The target is a putative transposase from Planktothrix, possibly a single domain of it, and the binder is a nanobody of 124 residues. The site combines a helical, partly hydrophobic surface with neighbouring loops that carry polar, charged and aromatic side chains.

Target sequence: MKRQWEPEELIEQFTLTEAERTLLANKTGASRLGFAVLLKCFCQDAQFPVKKQEIPKSVISYIARQVEVSPSEWHHYSESFNFKESR

Starting nanobody: QVQLQESGGGLVQAGGSLRLSCAASGRTFSISMMGWFRQAPGKEREFVAAIGVSSGRTYDADSVKGRFAISRDNAKNTVYLQMNSLKPEDTAVYYCAAVERRYYGGRRTDETYWGQGTQVTVSS

The structures and outcomes here come from prediction, so take them as plausible guesses and not as measurements. Numbering runs sequentially along each chain and follows no antibody scheme.

At the start, the binder's framework residues F37 and F47 rest against target L38, while its three binding loops, CDR1 to CDR3, reach the stretch from target F42 to F48. Every substitution is in the binder, and each trial is compared with the running best.

Should we expect G35A, R57K, R108K and T112F to leave binding intact, or change it? Change it for the worse, the prediction says. Binder R57 in CDR2 had a salt bridge to target E85, and R108 in CDR3 hydrogen-bonded to target E12 and Q13. Lysine keeps the charge but offers fewer hydrogen bonds. The variant cannot be placed reliably, so no one substitution can be blamed.

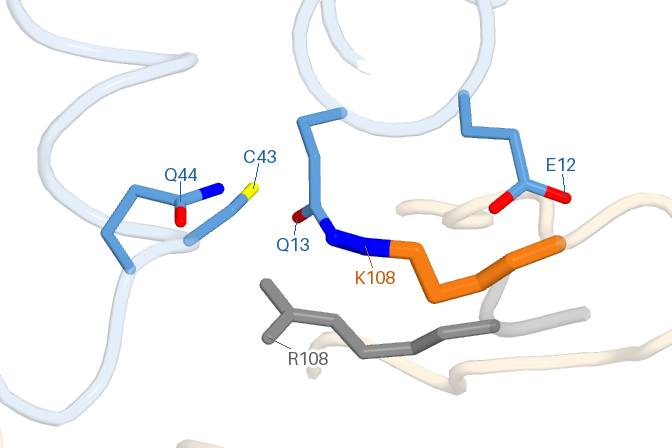
R108K beside target E12, Q13 and C43, with the old side chain gray, the new one orange and target residues blue. The close-ups each come from a single predicted structure, whose polar contacts are dashed; the description keeps to bonds found in a majority of the models.

Is complex formation favoured or disfavoured by R108A and D110P, both in CDR3? Favoured, in the model. Alanine gives up arginine's contacts but makes a backbone hydrogen bond to target Q13. Proline lies against Q13 as well as target C43, which the aspartate already touched, and binder R101 gains a hydrogen bond to Q13. The ring may steady the loop. The pair becomes part of the running best.

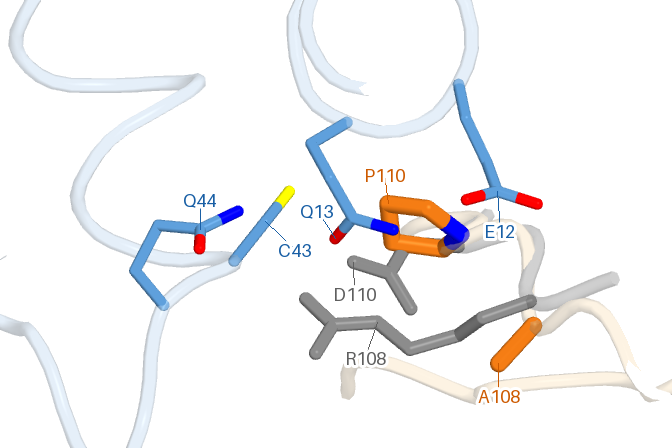
R108A and D110P with target E12, Q13, C43 and Q44.

How do R107T and T112R in CDR3 affect recognition of the target? Predicted recognition suffers badly, and the model finds no dependable arrangement. Binder R107 had a salt bridge to target E12, which threonine cannot make. Binder T112 lay against target F42, where a long, charged side chain may fit poorly. Either could be responsible.

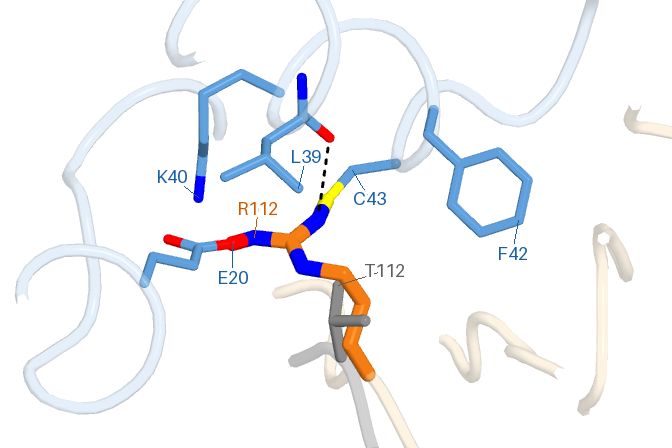
T112R with target E20, L39, F42 and C43.

What do G35L, S54N, S55M and A98G do to affinity? They are predicted to reduce it sharply. Binder G35 and A98 only grazed target F42, while in CDR2, S54 brushed target D45 and the S55 backbone bonded to target R87. Leucine might crowd F42, but with the variant's placement uncertain, that remains a guess.

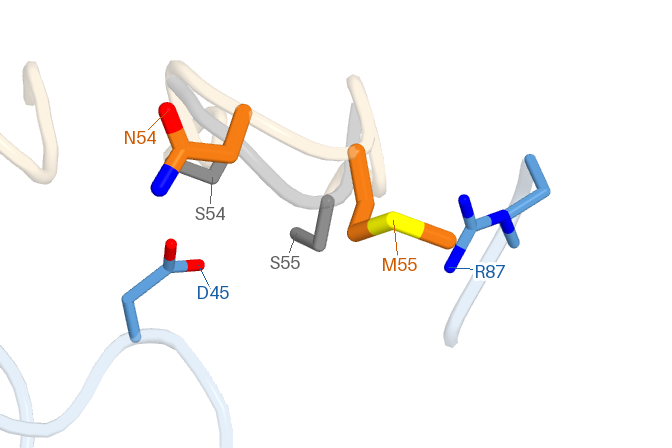
S55M and S54N overlaid on the earlier design, with target D45 and R87.

Would you class M33S in CDR1 as affinity-enhancing, affinity-reducing or neutral? Strongly enhancing, as computed. Methionine lay against target F42, D45 and F48. Serine stays against F42 and D45, adds A46 and hydrogen-bonds to the F42 backbone, while binder A50 picks up F48. A small hydroxyl group probably lets the loop settle closer and satisfy an exposed backbone group. The running best now includes S33.

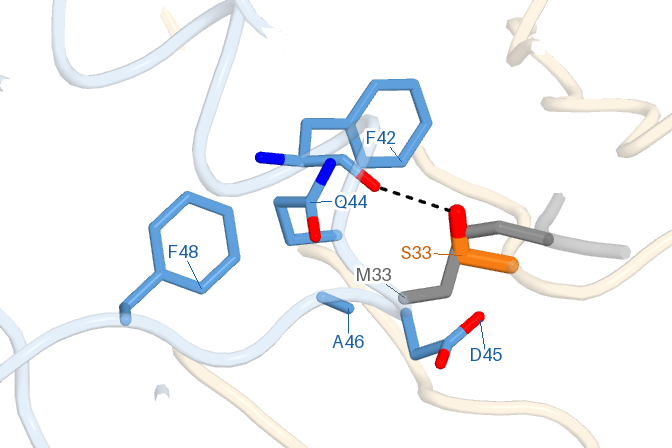
M33S with target F42, D45, A46 and F48.

Will binding stay intact with S32P and Y59L, or change? It is expected to change for the worse. Proline in CDR1 still touches target D45 but loses serine's hydrogen bond to it. In CDR2, leucine keeps tyrosine's contacts with target F48 and F83 and trades A46 for F81. Binder F37 and F47 also lose contact with target F42 and F48 respectively, suggesting a looser fit.

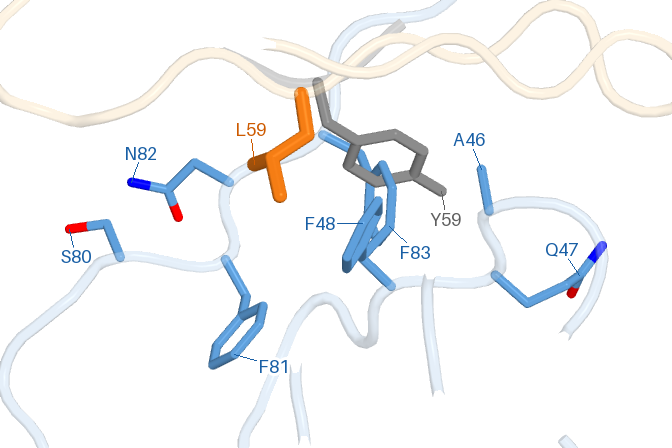
Y59L with target A46, F48, F81 and F83.

Do S33D, M34L, A50R and Y59F favour or disfavour the complex? They strongly disfavour it in the prediction, and the binder shifts. Aspartate loses serine's bond to the target F42 backbone and sits near target D45, a like charge. Arginine at 50 adds a bond to the target Q44 backbone, phenylalanine at 59 loses target A46 and F83, and position 34 still just skims F42. Losing S33 is a plausible cause, though it is not isolated.

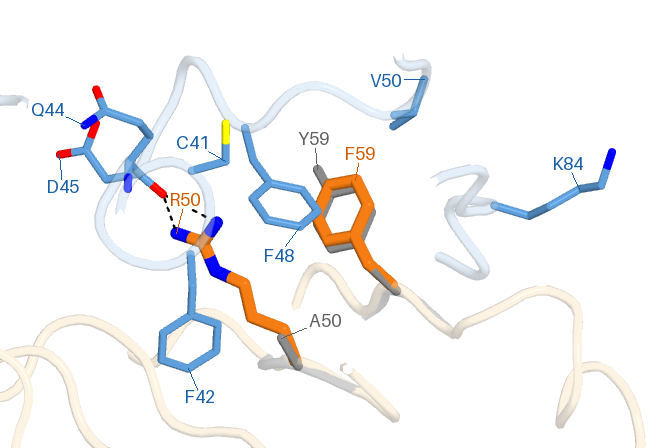
Y59F and A50R in an overlay of the two binders, with target F42, Q44, F48 and K84.

What happens to recognition with A97K, at the base of CDR3? Modelled recognition falls steeply, leaving no trustworthy binding arrangement. Alanine sat directly against the ring of target F42. Lysine is probably too long for that space, and would bring a charge into hydrophobic surroundings.

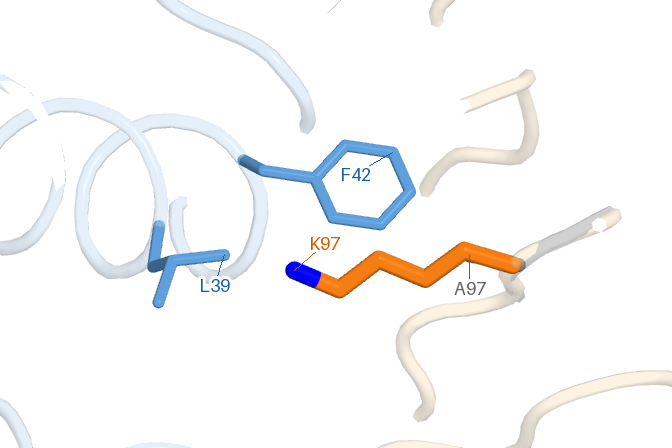
A97K overlaid on the earlier design, with target L39 and F42.

What does Y104R in CDR3 do to affinity? It leaves predicted affinity about where it was. Neither tyrosine nor arginine holds a lasting contact with the target, which likely explains the indifference. The running best is unchanged.

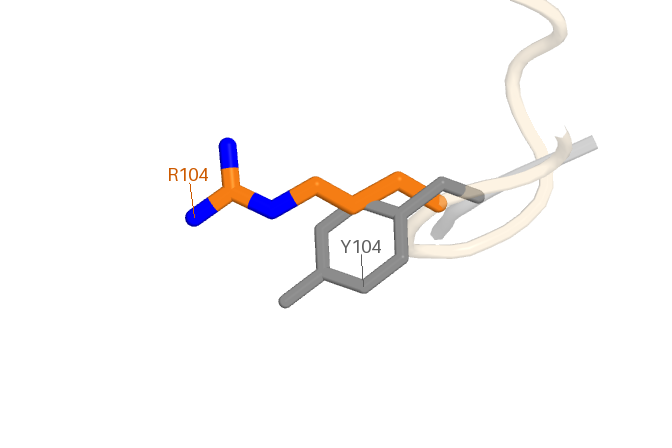
Y104R, with no target residue close enough to draw.

Is G52L in CDR2 enhancing, reducing or neutral for affinity? Heavily reducing, by prediction. Glycine lay just within reach of target D45 and A46. Leucine brushes these and target Q44 and Q47 without packing well, and binder S33 loses its packing against F42 and D45. The added bulk seems to prop the surfaces apart.

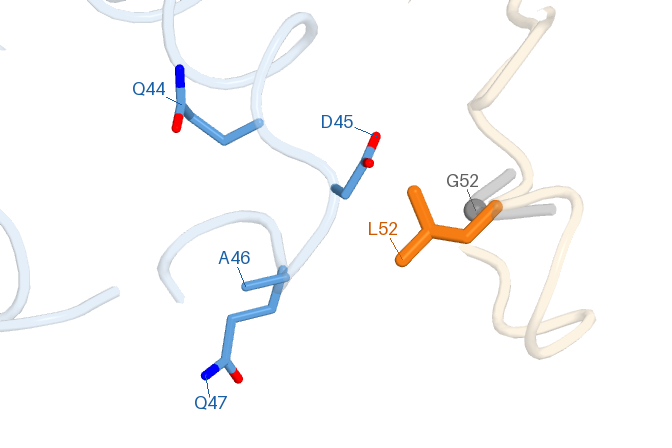
G52L with target Q44, D45, A46 and Q47.

Should we expect S33M and P110D to preserve binding, or alter it? Alter it, and much for the worse in the model, which can no longer place the binder with confidence. Both restore starting residues, removing the hydroxyl that bonded to the target F42 backbone and the ring that lay against target Q13 and C43.

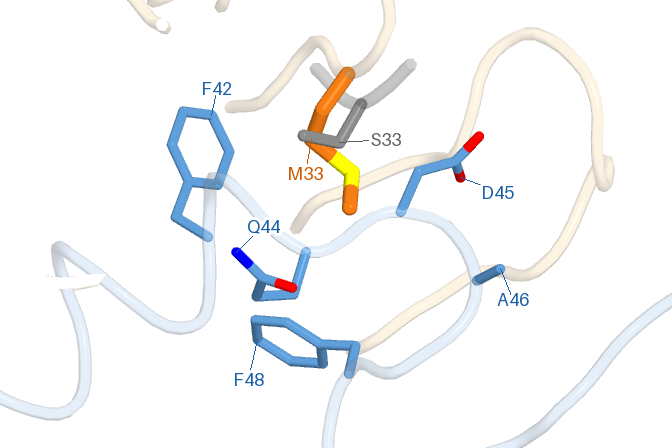
S33M with target F42, D45, A46 and F48.

Is complex formation favoured or disfavoured by P110D alone? Strongly disfavoured, as computed. Aspartate keeps target C43 but loses Q13, and binder F37 loses target L38. New bonds from the CDR2 backbone to target D45 do not compensate. This isolates the value of proline, whose rigid, uncharged ring apparently suits the spot.

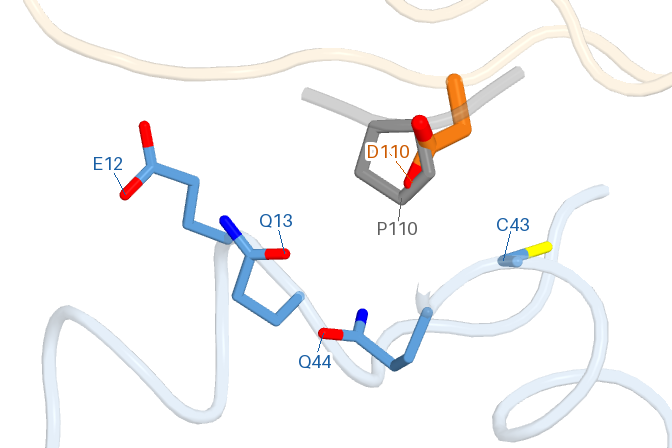
P110D with target E12, Q13, C43 and Q44.

How is recognition affected by M34D, Y104R, T109R and T112I? It is predicted to improve. Threonine at 112 only skimmed the target, whereas isoleucine packs against target E20, L39, F42 and C43, as suits a hydrophobic side chain on this helical surface. Position 109 loses its hydrogen bond to target E12, 34 still grazes F42, and 104 stays out of contact. Binder D60 gains a bond to target S86, though binder K65 nears the like-charged target K84. Isoleucine is the likeliest contributor, but is not tested alone. All four carry into the running best.

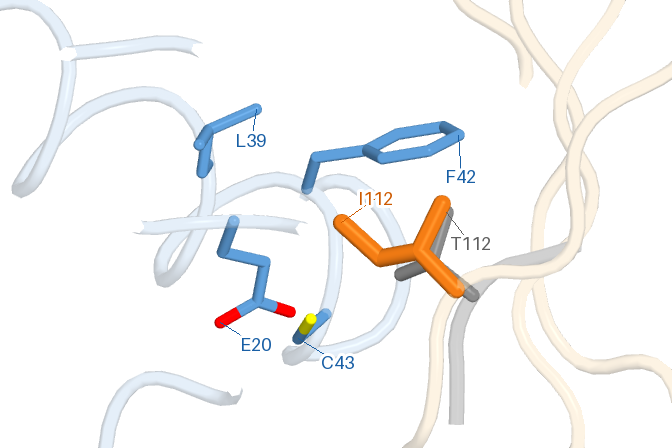
T112I with target E20, L39, F42 and C43.

What do S33Y, I51L, V99Y and R107K do to affinity? They greatly reduce predicted affinity, and no credible complex emerges. Binder S33 and V99 both lay against target F42, where tyrosines may not fit. Binder I51 barely reached target A46, and lysine might not reproduce the bridge from R107 to target E12. Their separate effects are unknown.

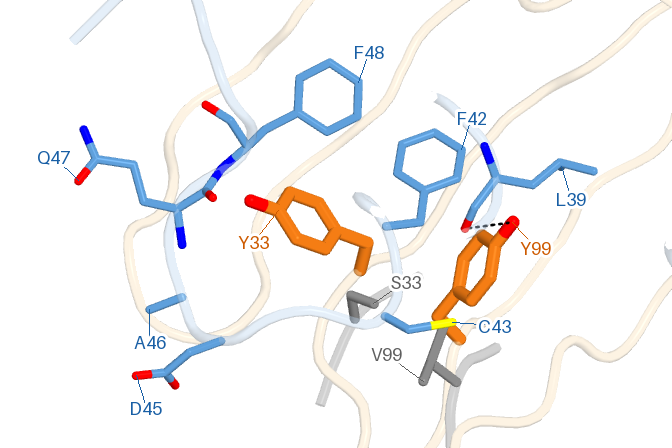
S33Y and V99Y with target F42, C43, D45 and F48.

How would you class S32P, S33N, R57K and A108T: enhancing, reducing or neutral? Affinity-reducing, in the prediction. Asparagine keeps a bond to the target F42 backbone, but proline loses target D45, lysine loses the salt bridge to target E85, and threonine loses the backbone bond to target Q13. Binder T58 and D60 also release target S86. The cost may be spread across these polar contacts.

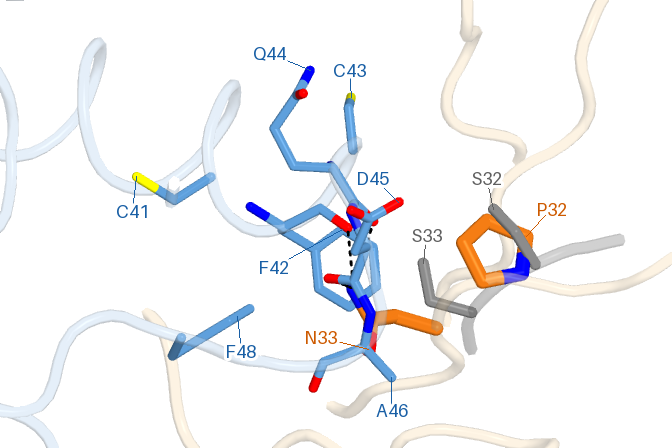
S33N and S32P with target F42, Q44, D45 and A46.

Will S54I in CDR2 leave binding intact, or change it? Leave it essentially intact, the model suggests. Neither side chain touches the target consistently. Binder T58 switches its backbone bond from target S86 to K84 with little apparent consequence, and the running best stands.

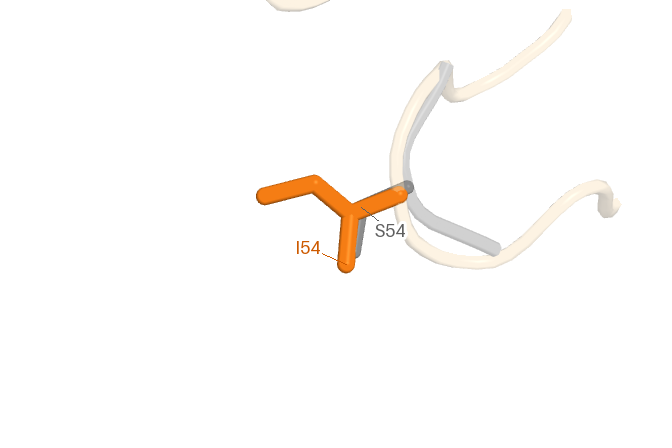
S54I, with no target residue near enough to show.

The best design overall carries M33S, M34D, Y104R, R108A, T109R, D110P and T112I. It is predicted to bind far better than the start, with a confidently modelled interface.

Final sequence: QVQLQESGGGLVQAGGSLRLSCAASGRTFSISSDGWFRQAPGKEREFVAAIGVSSGRTYDADSVKGRFAISRDNAKNTVYLQMNSLKPEDTAVYYCAAVERRYRGGRARPEIYWGQGTQVTVSS

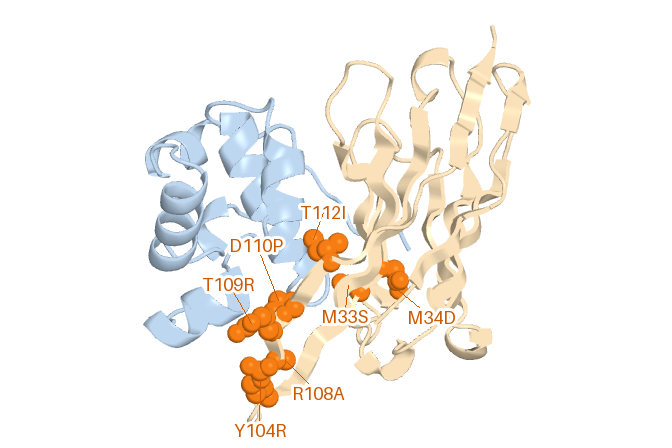
The whole final complex, with the target pale blue, the binder pale orange and side chains that differ from the start as orange spheres.

So what does this target want? The predictions favour a close hydrophobic fit around target L38, L39, F42, C43 and F48, supplied by binder F37, F47, A50, Y59, A97, V99 and I112. Single substitutions give the clearest guidance: a small hydrogen-bonding serine at 33, proline at 110, and little bulk at 52 and 97.

Around that core, the favoured design pairs binder S32 with target D45, R57 with E85, R107 with E12 and E44 with K27, although none of these is tested alone. Binder positions 54 and 104 tolerate the replacements tried. The predictions argue against long or charged side chains pressed onto target F42, bulk against the loop from Q44 to Q47, and aspartate at binder position 110.